The target is a ParB/Sulfiredoxin domain-containing protein from Chitinophagaceae.

Target sequence: MLKIISKENLATFIVENEIALIPTHAKLSLPIINRMYRKMSAGIRFPAIKVEGRLICDGHHRYLASLLAKFPLERIPGMITSATSGVQWTSVCFEETDWDTSEEINFLNAQDAEYNNIDIAELAVLLQ

Starting minibinder, 63 residues: QALSKSEAELIARMRRRKAERIVRYRAGAPSSPPSSPEERAQREALIAAALEEMGEDLYSLRD

Structure prediction before any mutation:
């Protein structure tokens, strides 16, 4: 199990694996993938991703983290428009910039704890 | 339970930030900022539509 997801090991993972779902976004945040990967590796459950056909409507970061952590996620129907189209995983830019602020991270940690019926302090221990 | 005012403000900001990312990163999206009042209005309409598609579920705040 990888301790950290780098651009390099993620690019290798994408090339070496047949990833079933197709992204609809051109950029993703590597720090967000890493946070979700650590949480899933510790057994933290996440809500379903949204899918239409083979296209990911919502939950790109969760989906990749789930594949890396071997932590299957549920899927529910999403919505797409005629303007929505897929891109190749190899063309997605994985940004080093964290899209979440510290305040947003704290809020999302509280939401994760609630979804998993644990205290925020217990979540912090699990992620040590 | 009822959300505090500061929590509600954070949630609203997070929802809009996600909607902006949806509009910005979709295939075919313009690579440059809008440059006219009409383009800015179109962008705002797309953001509003993305907000409607997200719904009110707090779990939709995640990427």
């Amino acid at each position: 199990m990888l301790k950290i997801i780098s651009k390099e090991n993620l690019a290798t993972f994408i090339v070496e694996n047949e990833i079933a779902l197709i992204p609809t976004h051109a950029k993703l945040s590597l720090p967000i993938i890493n946070r979700m990967y650590r949480k899933m590796s510790a057994g933290i459950r996440f809500p379903a991703i949204k899918v239409e056909g083979r296209l990911i409507c919502d939950g790109h970061h969760r989906y990749l983290a789930s594949l890396l952590a071997k932590f299957p996620l549920e899927r529910i129907p999403g919505m797409i428009t005629s303007a929505t189209s897929g891109v190749q995983w190899t063309s997605v830019c994985f940004e080093e910039t964290d899209w979440d602020t510290s305040e947003e991270i704290n809020f999302l940690n509280a939401q994760d704890a609630e979804y998993n019926n644990i205290d925020i302090a217990e979540l912090a221990v699990l992620l040590q | 339970q009822a959300l505090s005012k500061s929590e509600a403000e954070l949630i609203a900001r997070m929802r809009r930030r996600k909607a902006e990312r949806i509009v910005r990163y979709r295939a075919g999206a313009p690579s440059s900022p809008p440059s006219s009042p009409e383009e800015r209005a179109q962008r705002e309409a797309l953001i509003a539509a993305a907000l409607e598609e997200m719904g009110e579920d707090l779990y939709s705040l995640r990427d």

The site on the target combined a helix bearing acidic E103 and E104 and hydrophobic F107 and L108 with surfaces around W99, H61, F46 and M79. The binder laid its first helix against F107 and W99, touched M79 with its second, and extended its tail toward F46 and H61. All structures and binding outcomes here are in silico predictions, not measurements.

Each variant was compared with its parent, the best design up to that point. Swaps always refer to binder residues.

## Variant 1

A27L scored below the starting design. The loop alanine had grazed target T24, A83, S85 and V87, whereas leucine only brushed S85, so the extra bulk bought no packing.

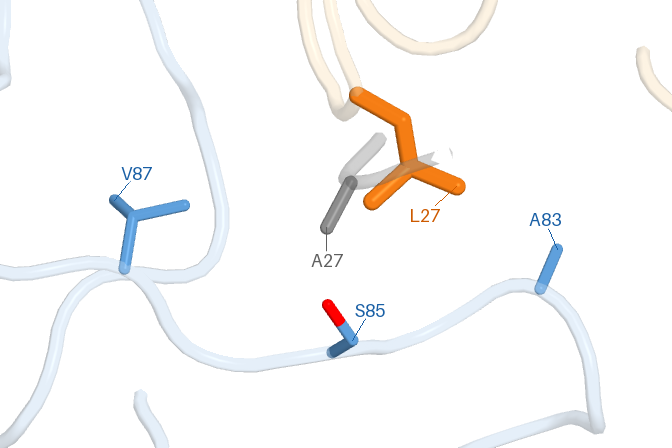
A27L near target A83, S85 and V87, with the old side chain gray, the new one orange and target residues blue. In every panel, a dashed line is a polar contact in that particular model; the description keeps to bonds found in a majority of the models.

## Variant 2

M14N+K18G underperformed in silico. In the first helix, M14 had rested against target E104, F107 and L108, but asparagine kept only F107. Glycine gave up the salt bridge to target D58. Either loss could have mattered, and new polar contacts from binder R21 did not make up the difference.

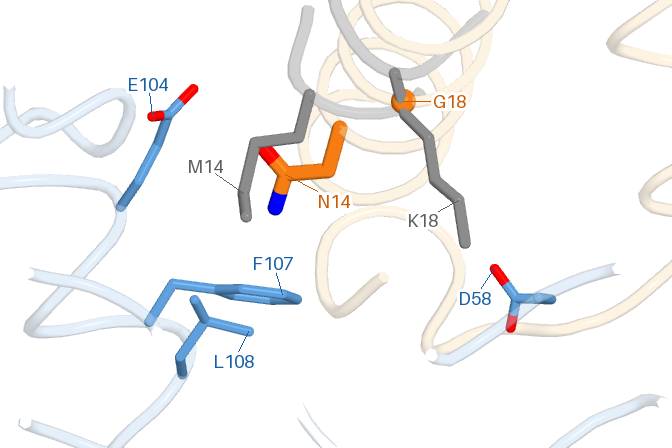
M14N+K18G with target D58, E104, F107 and L108.

## Variant 3

L10Q+I11K scored about level with the parent. Glutamine stayed against target F107 and hydrogen-bonded to the backbone of target E103, while lysine largely surrendered isoleucine's contact with F107. Binder R13 lost its salt bridge, but backbone hydrogen bonds appeared elsewhere, perhaps balancing the losses. The swaps were not kept.

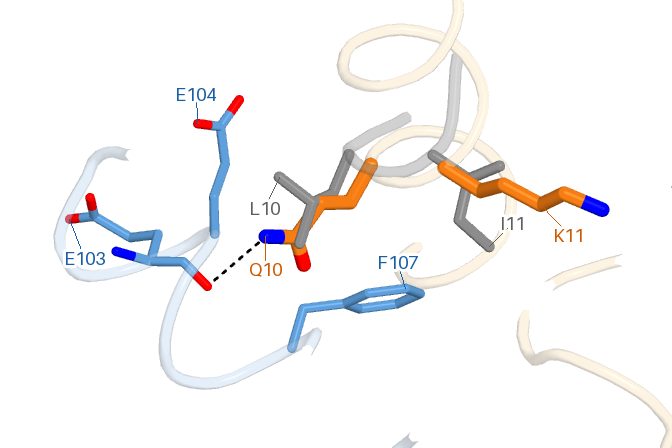
L10Q+I11K beside target E103, E104 and F107.

## Variant 4

With M14H+R62Q, the design fell below the parent. Histidine hydrogen-bonded to target E104 but lacked methionine's contacts with F107 and L108. In the tail, glutamine replaced a salt bridge to target D112 with a hydrogen bond. Lost hydrophobic cover, lost charge pairing or both may have been responsible.

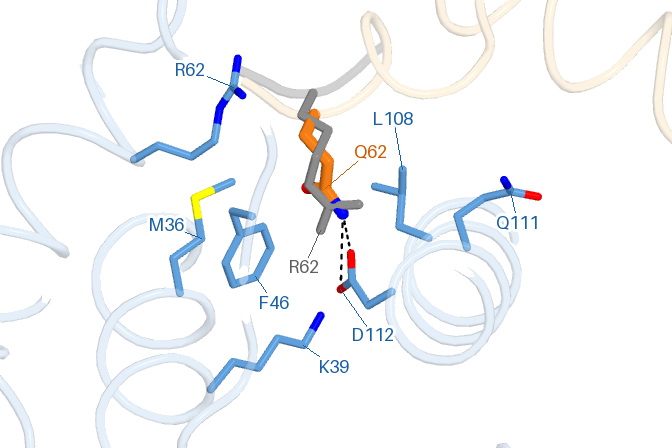
R62Q among target M36, F46, R62, L108 and D112.

## Variant 5

R21L+L58T underperformed the parent in silico. Leucine lay against target W99 as arginine had, and threonine hydrogen-bonded to target Q111, previously reached by the backbone of binder L58. Such similar contacts leave the drop unexplained.

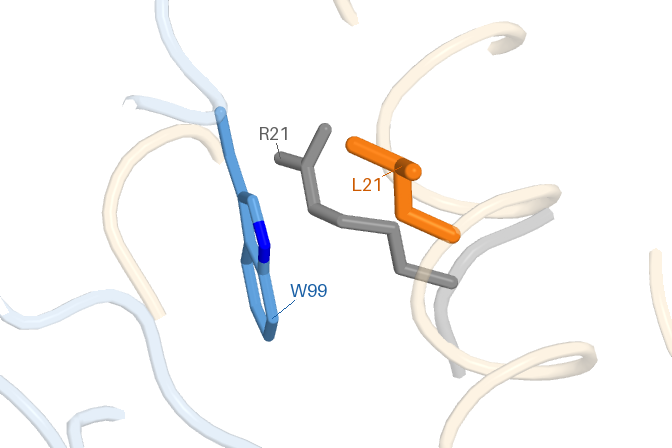
R21L beside target W99.

## Variant 6

D63S outperformed the starting design in silico and became the parent. The terminal aspartate had touched target H61 and W99 while sitting near the negative charge of D100. Serine stayed against target H61 and made backbone-to-backbone hydrogen bonds with it and target R62. Removing a repelled side chain probably let the tail settle.

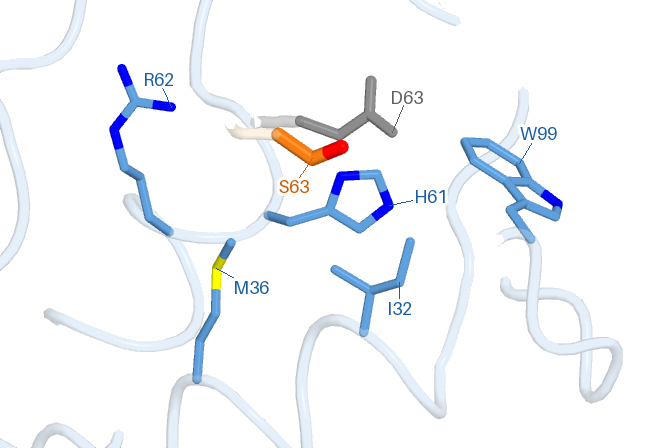
D63S with target H61, R62 and W99.

## Variant 7

M14T+K18R scored far below the new parent. Threonine hydrogen-bonded to target E104 but did not reach F107 or L108, and arginine moved the salt bridge from target D58 to D100. Methionine's long nonpolar side chain again looked useful, though the second swap may have shared the blame.

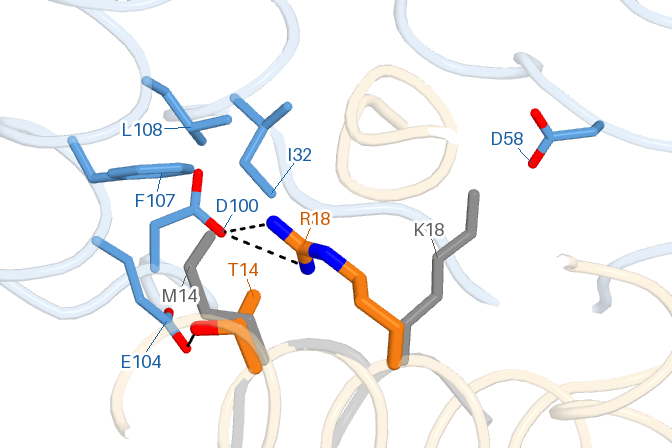
M14T+K18R with target D58, D100, E104, F107 and L108.

## Variant 8

R21A+A27S came in below the parent. Shortening binder R21 removed its packing against target W99. In this parent, binder A27 shared a backbone hydrogen bond with target T24, whereas serine merely grazed target A83. Either loss could account for the result.

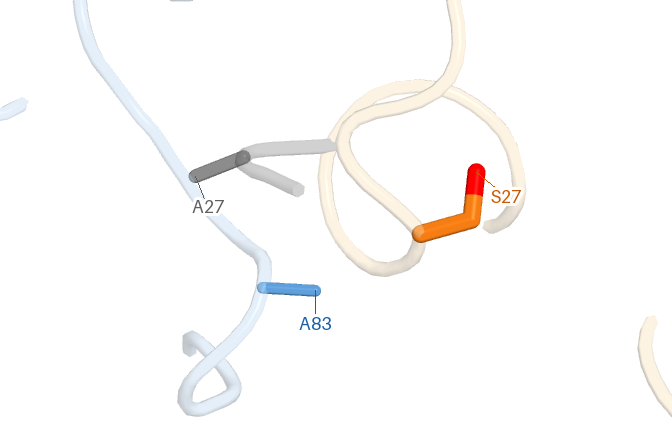
A27S near target A83, with the old binder laid onto the new pose.

## Variant 9

A27P+Y59E scored above the parent, and both swaps were carried forward with D63S. Proline traded the backbone hydrogen bond to target T24 for packing against T24 and V87, and its ring may have steadied the loop. In the tail, glutamate kept tyrosine's contact with target P47 but not Y115, and binder L58 lost its hydrogen bond to target Q111. Neither swap was tested alone, so the gain belongs to the pair.

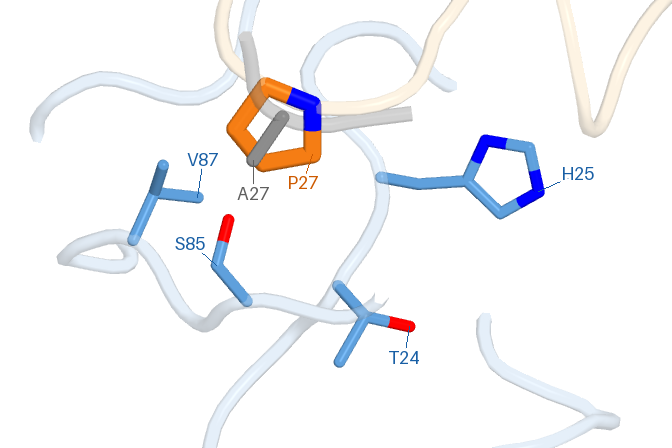
A27P with target T24, H25, S85 and V87.

## Variant 10

I11A+R62W roughly tied with the parent, which stayed in place. Alanine retained little of isoleucine's contact with target F107, though binder L3 now touched that ring. Tryptophan kept arginine's packing against target F46 and P47, exchanged L108 for Q111 and Y115, and met D112 with a hydrogen bond instead of a salt bridge.

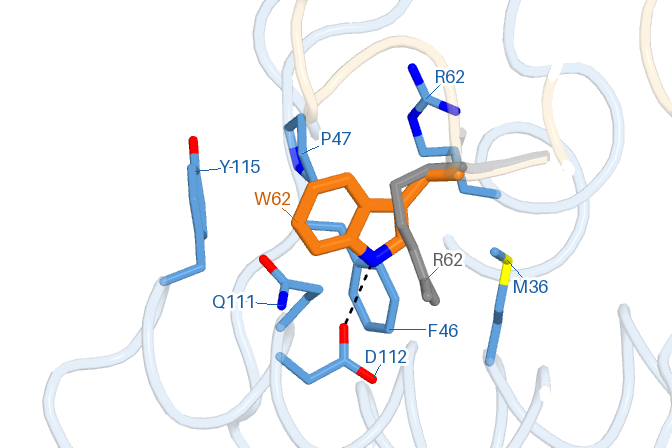
R62W among target F46, P47, Q111, D112 and Y115.

## Variant 11

L10K+Y25W underperformed in silico. Lysine kept leucine's contacts with target E103 and F107 and added a salt bridge to E103. Tryptophan, like tyrosine, lay against target K27 and W99 and shared a backbone hydrogen bond with A26. These contacts offer no clear reason for the decline.

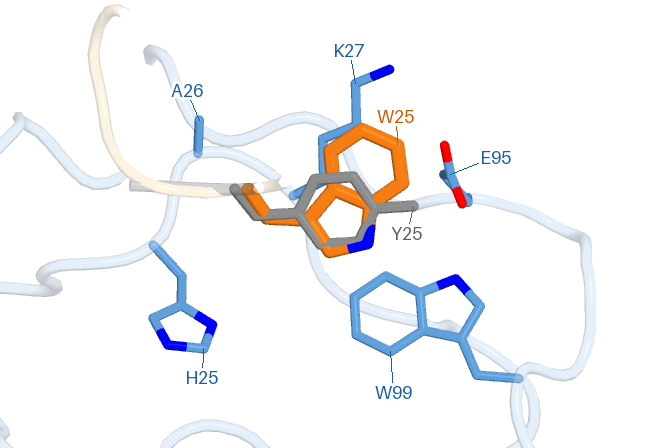
Y25W with target A26, K27 and W99.

## Variant 12

S31G+R62W made no appreciable difference in silico and was not kept. Binder loop position 31 had no lasting target contact as serine or glycine. Tryptophan again reached target Q111 and Y115, perhaps offsetting the lost salt bridge to D112.

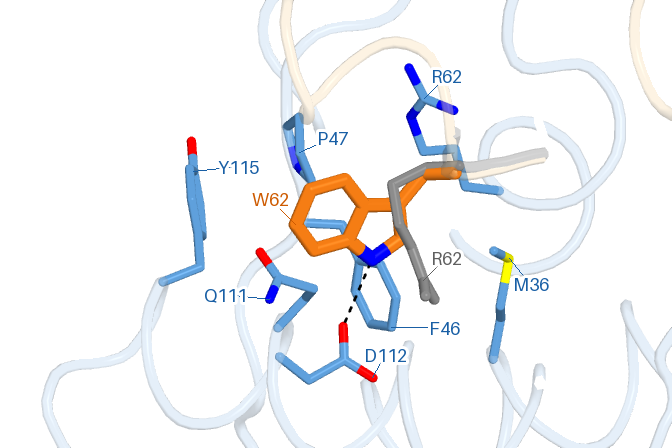
R62W beside target F46, Q111, D112 and Y115.

## Variant 13

The single swap E53N scored far below the parent. Glutamate in the second helix had leaned on target M79, while the shorter asparagine found no stable partner. The binder shifted, and its P27, L61 and R62 lost contact with target T24, F107 and P47, respectively. E53 therefore seemed to help position the whole binder.

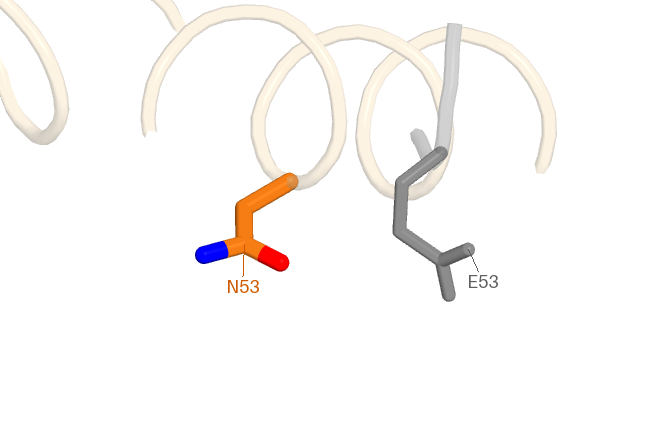
E53N, with the old binder laid onto the new pose and no target residue close enough to draw.

## Variant 14

R62W+S63D underperformed by a wide margin in silico. In the parent, these positions supplied the salt bridge to target D112 and backbone hydrogen bonds to target R62. The variant could not be placed reliably, so its contacts are unknown, although the restored negative charge was a plausible cause.

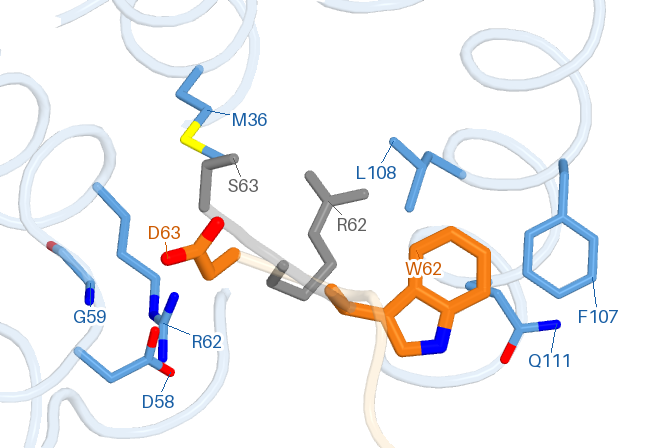
R62W+S63D laid onto the earlier design's pose, near target D58, R62, F107 and L108.

## Variant 15

R62W alone scored on a par with the parent, so arginine stayed. Tryptophan's packing against target F46, P47, Q111 and Y115, with a hydrogen bond to D112, apparently served as well as arginine's packing and salt bridge. This pointed to S63D, alone or in combination, as the previous variant's problem.

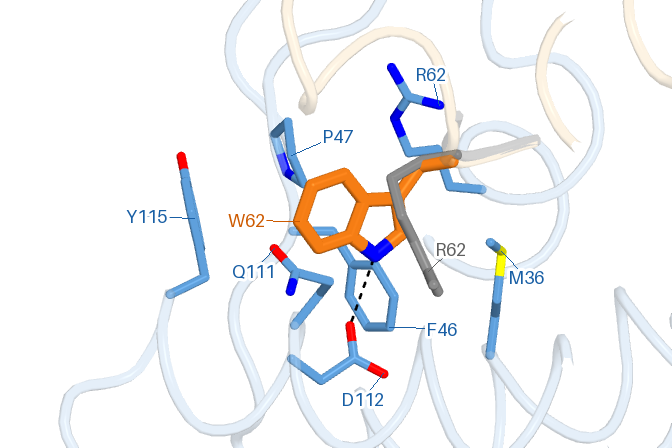
R62W with target F46, P47, D112 and Y115.

## Variant 16

S6E fell far below the parent. Serine in the first helix had made no persistent target contact, and the glutamate variant had no dependable predicted placement. The contacts do not explain this result.

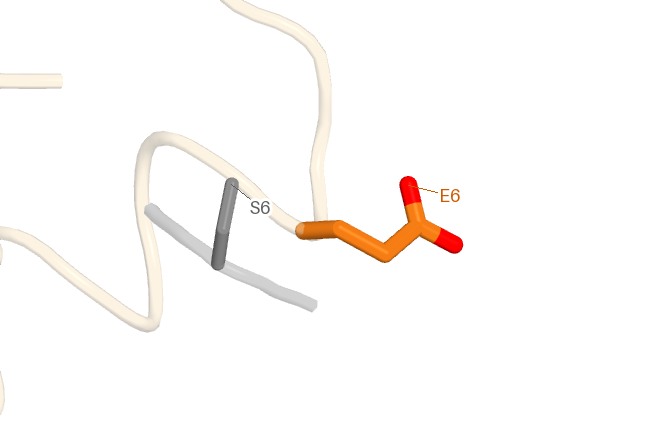
S6E laid onto the earlier design's pose, with no target residue near enough to draw.

## Variant 17

L10N+E53F scored below the parent. Asparagine lost leucine's packing against target E103 and F107, only skimming E103. Phenylalanine preserved the contact with target M79 and added T81. Uncovering target F107 may have been the cost, but a penalty from phenylalanine cannot be excluded.

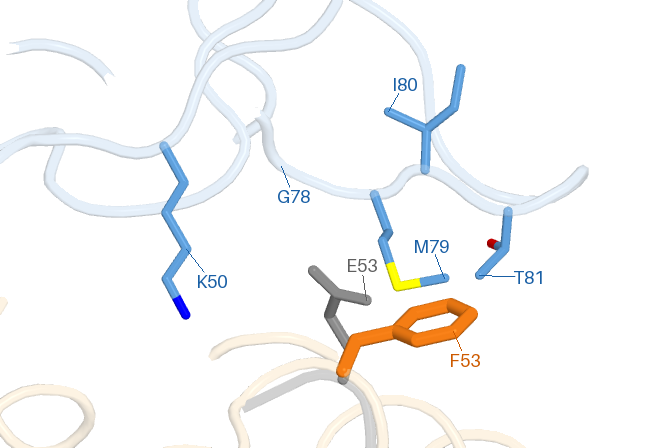
E53F near target K50, M79 and T81.

## Variant 18

S63D on its own greatly underperformed the parent in silico. Aspartate made a backbone hydrogen bond with target H61, but lost serine's bonds to target R62 and sat near acidic target D58. The binder shifted, losing its packing against target T24 and P47. Together with the earlier gain from D63S, this suggested charge repulsion at the tail's end.

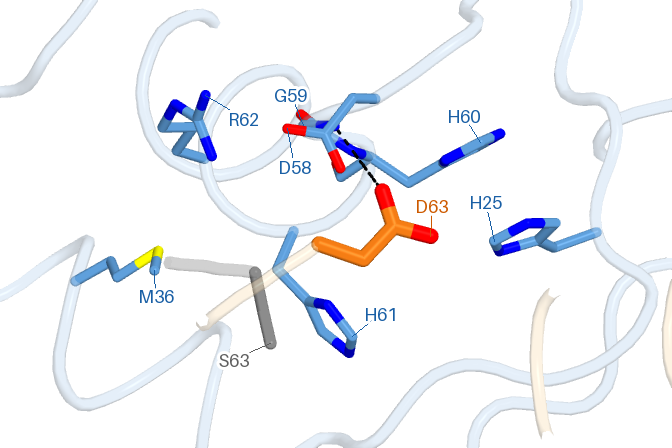
S63D with target D58, H61 and R62.

## The final design

The best design was variant 9, carrying A27P+Y59E+D63S. It scored far above the start, and its interface was predicted with confidence.

Final sequence: QALSKSEAELIARMRRRKAERIVRYRPGAPSSPPSSPEERAQREALIAAALEEMGEDLESLRS

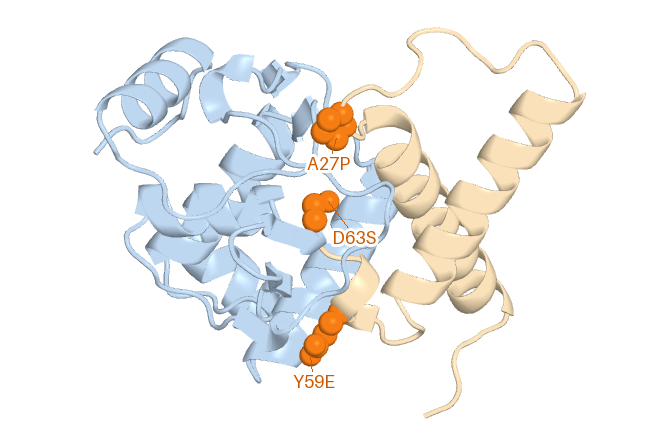
The final complex, with the target pale blue, the binder pale orange and side chains that differ from the start as orange spheres.

## What the target wants

The predictions favor a first helix that covers target F107 and L108 with nonpolar side chains, particularly binder M14. Every polar replacement there fared worse, though always alongside another swap. Around it, binder R13, R17 and K18 paired with target E103, E104 and D58, while binder R21 and Y25 lay against target W99. Binder I11 was more forgiving.

Elsewhere on the binder, the predictions favor proline at 27 together with glutamate at 59, and a side chain at 53 long enough to reach target M79, as glutamate was. Position 62 accepted arginine or tryptophan, both able to pack against target F46 and bond to D112. Position 63 did better with small, neutral serine.

The clearest things to avoid are aspartate at binder position 63, near the target's acidic residues, the shortening swap E53N and, for reasons the contacts did not reveal, S6E.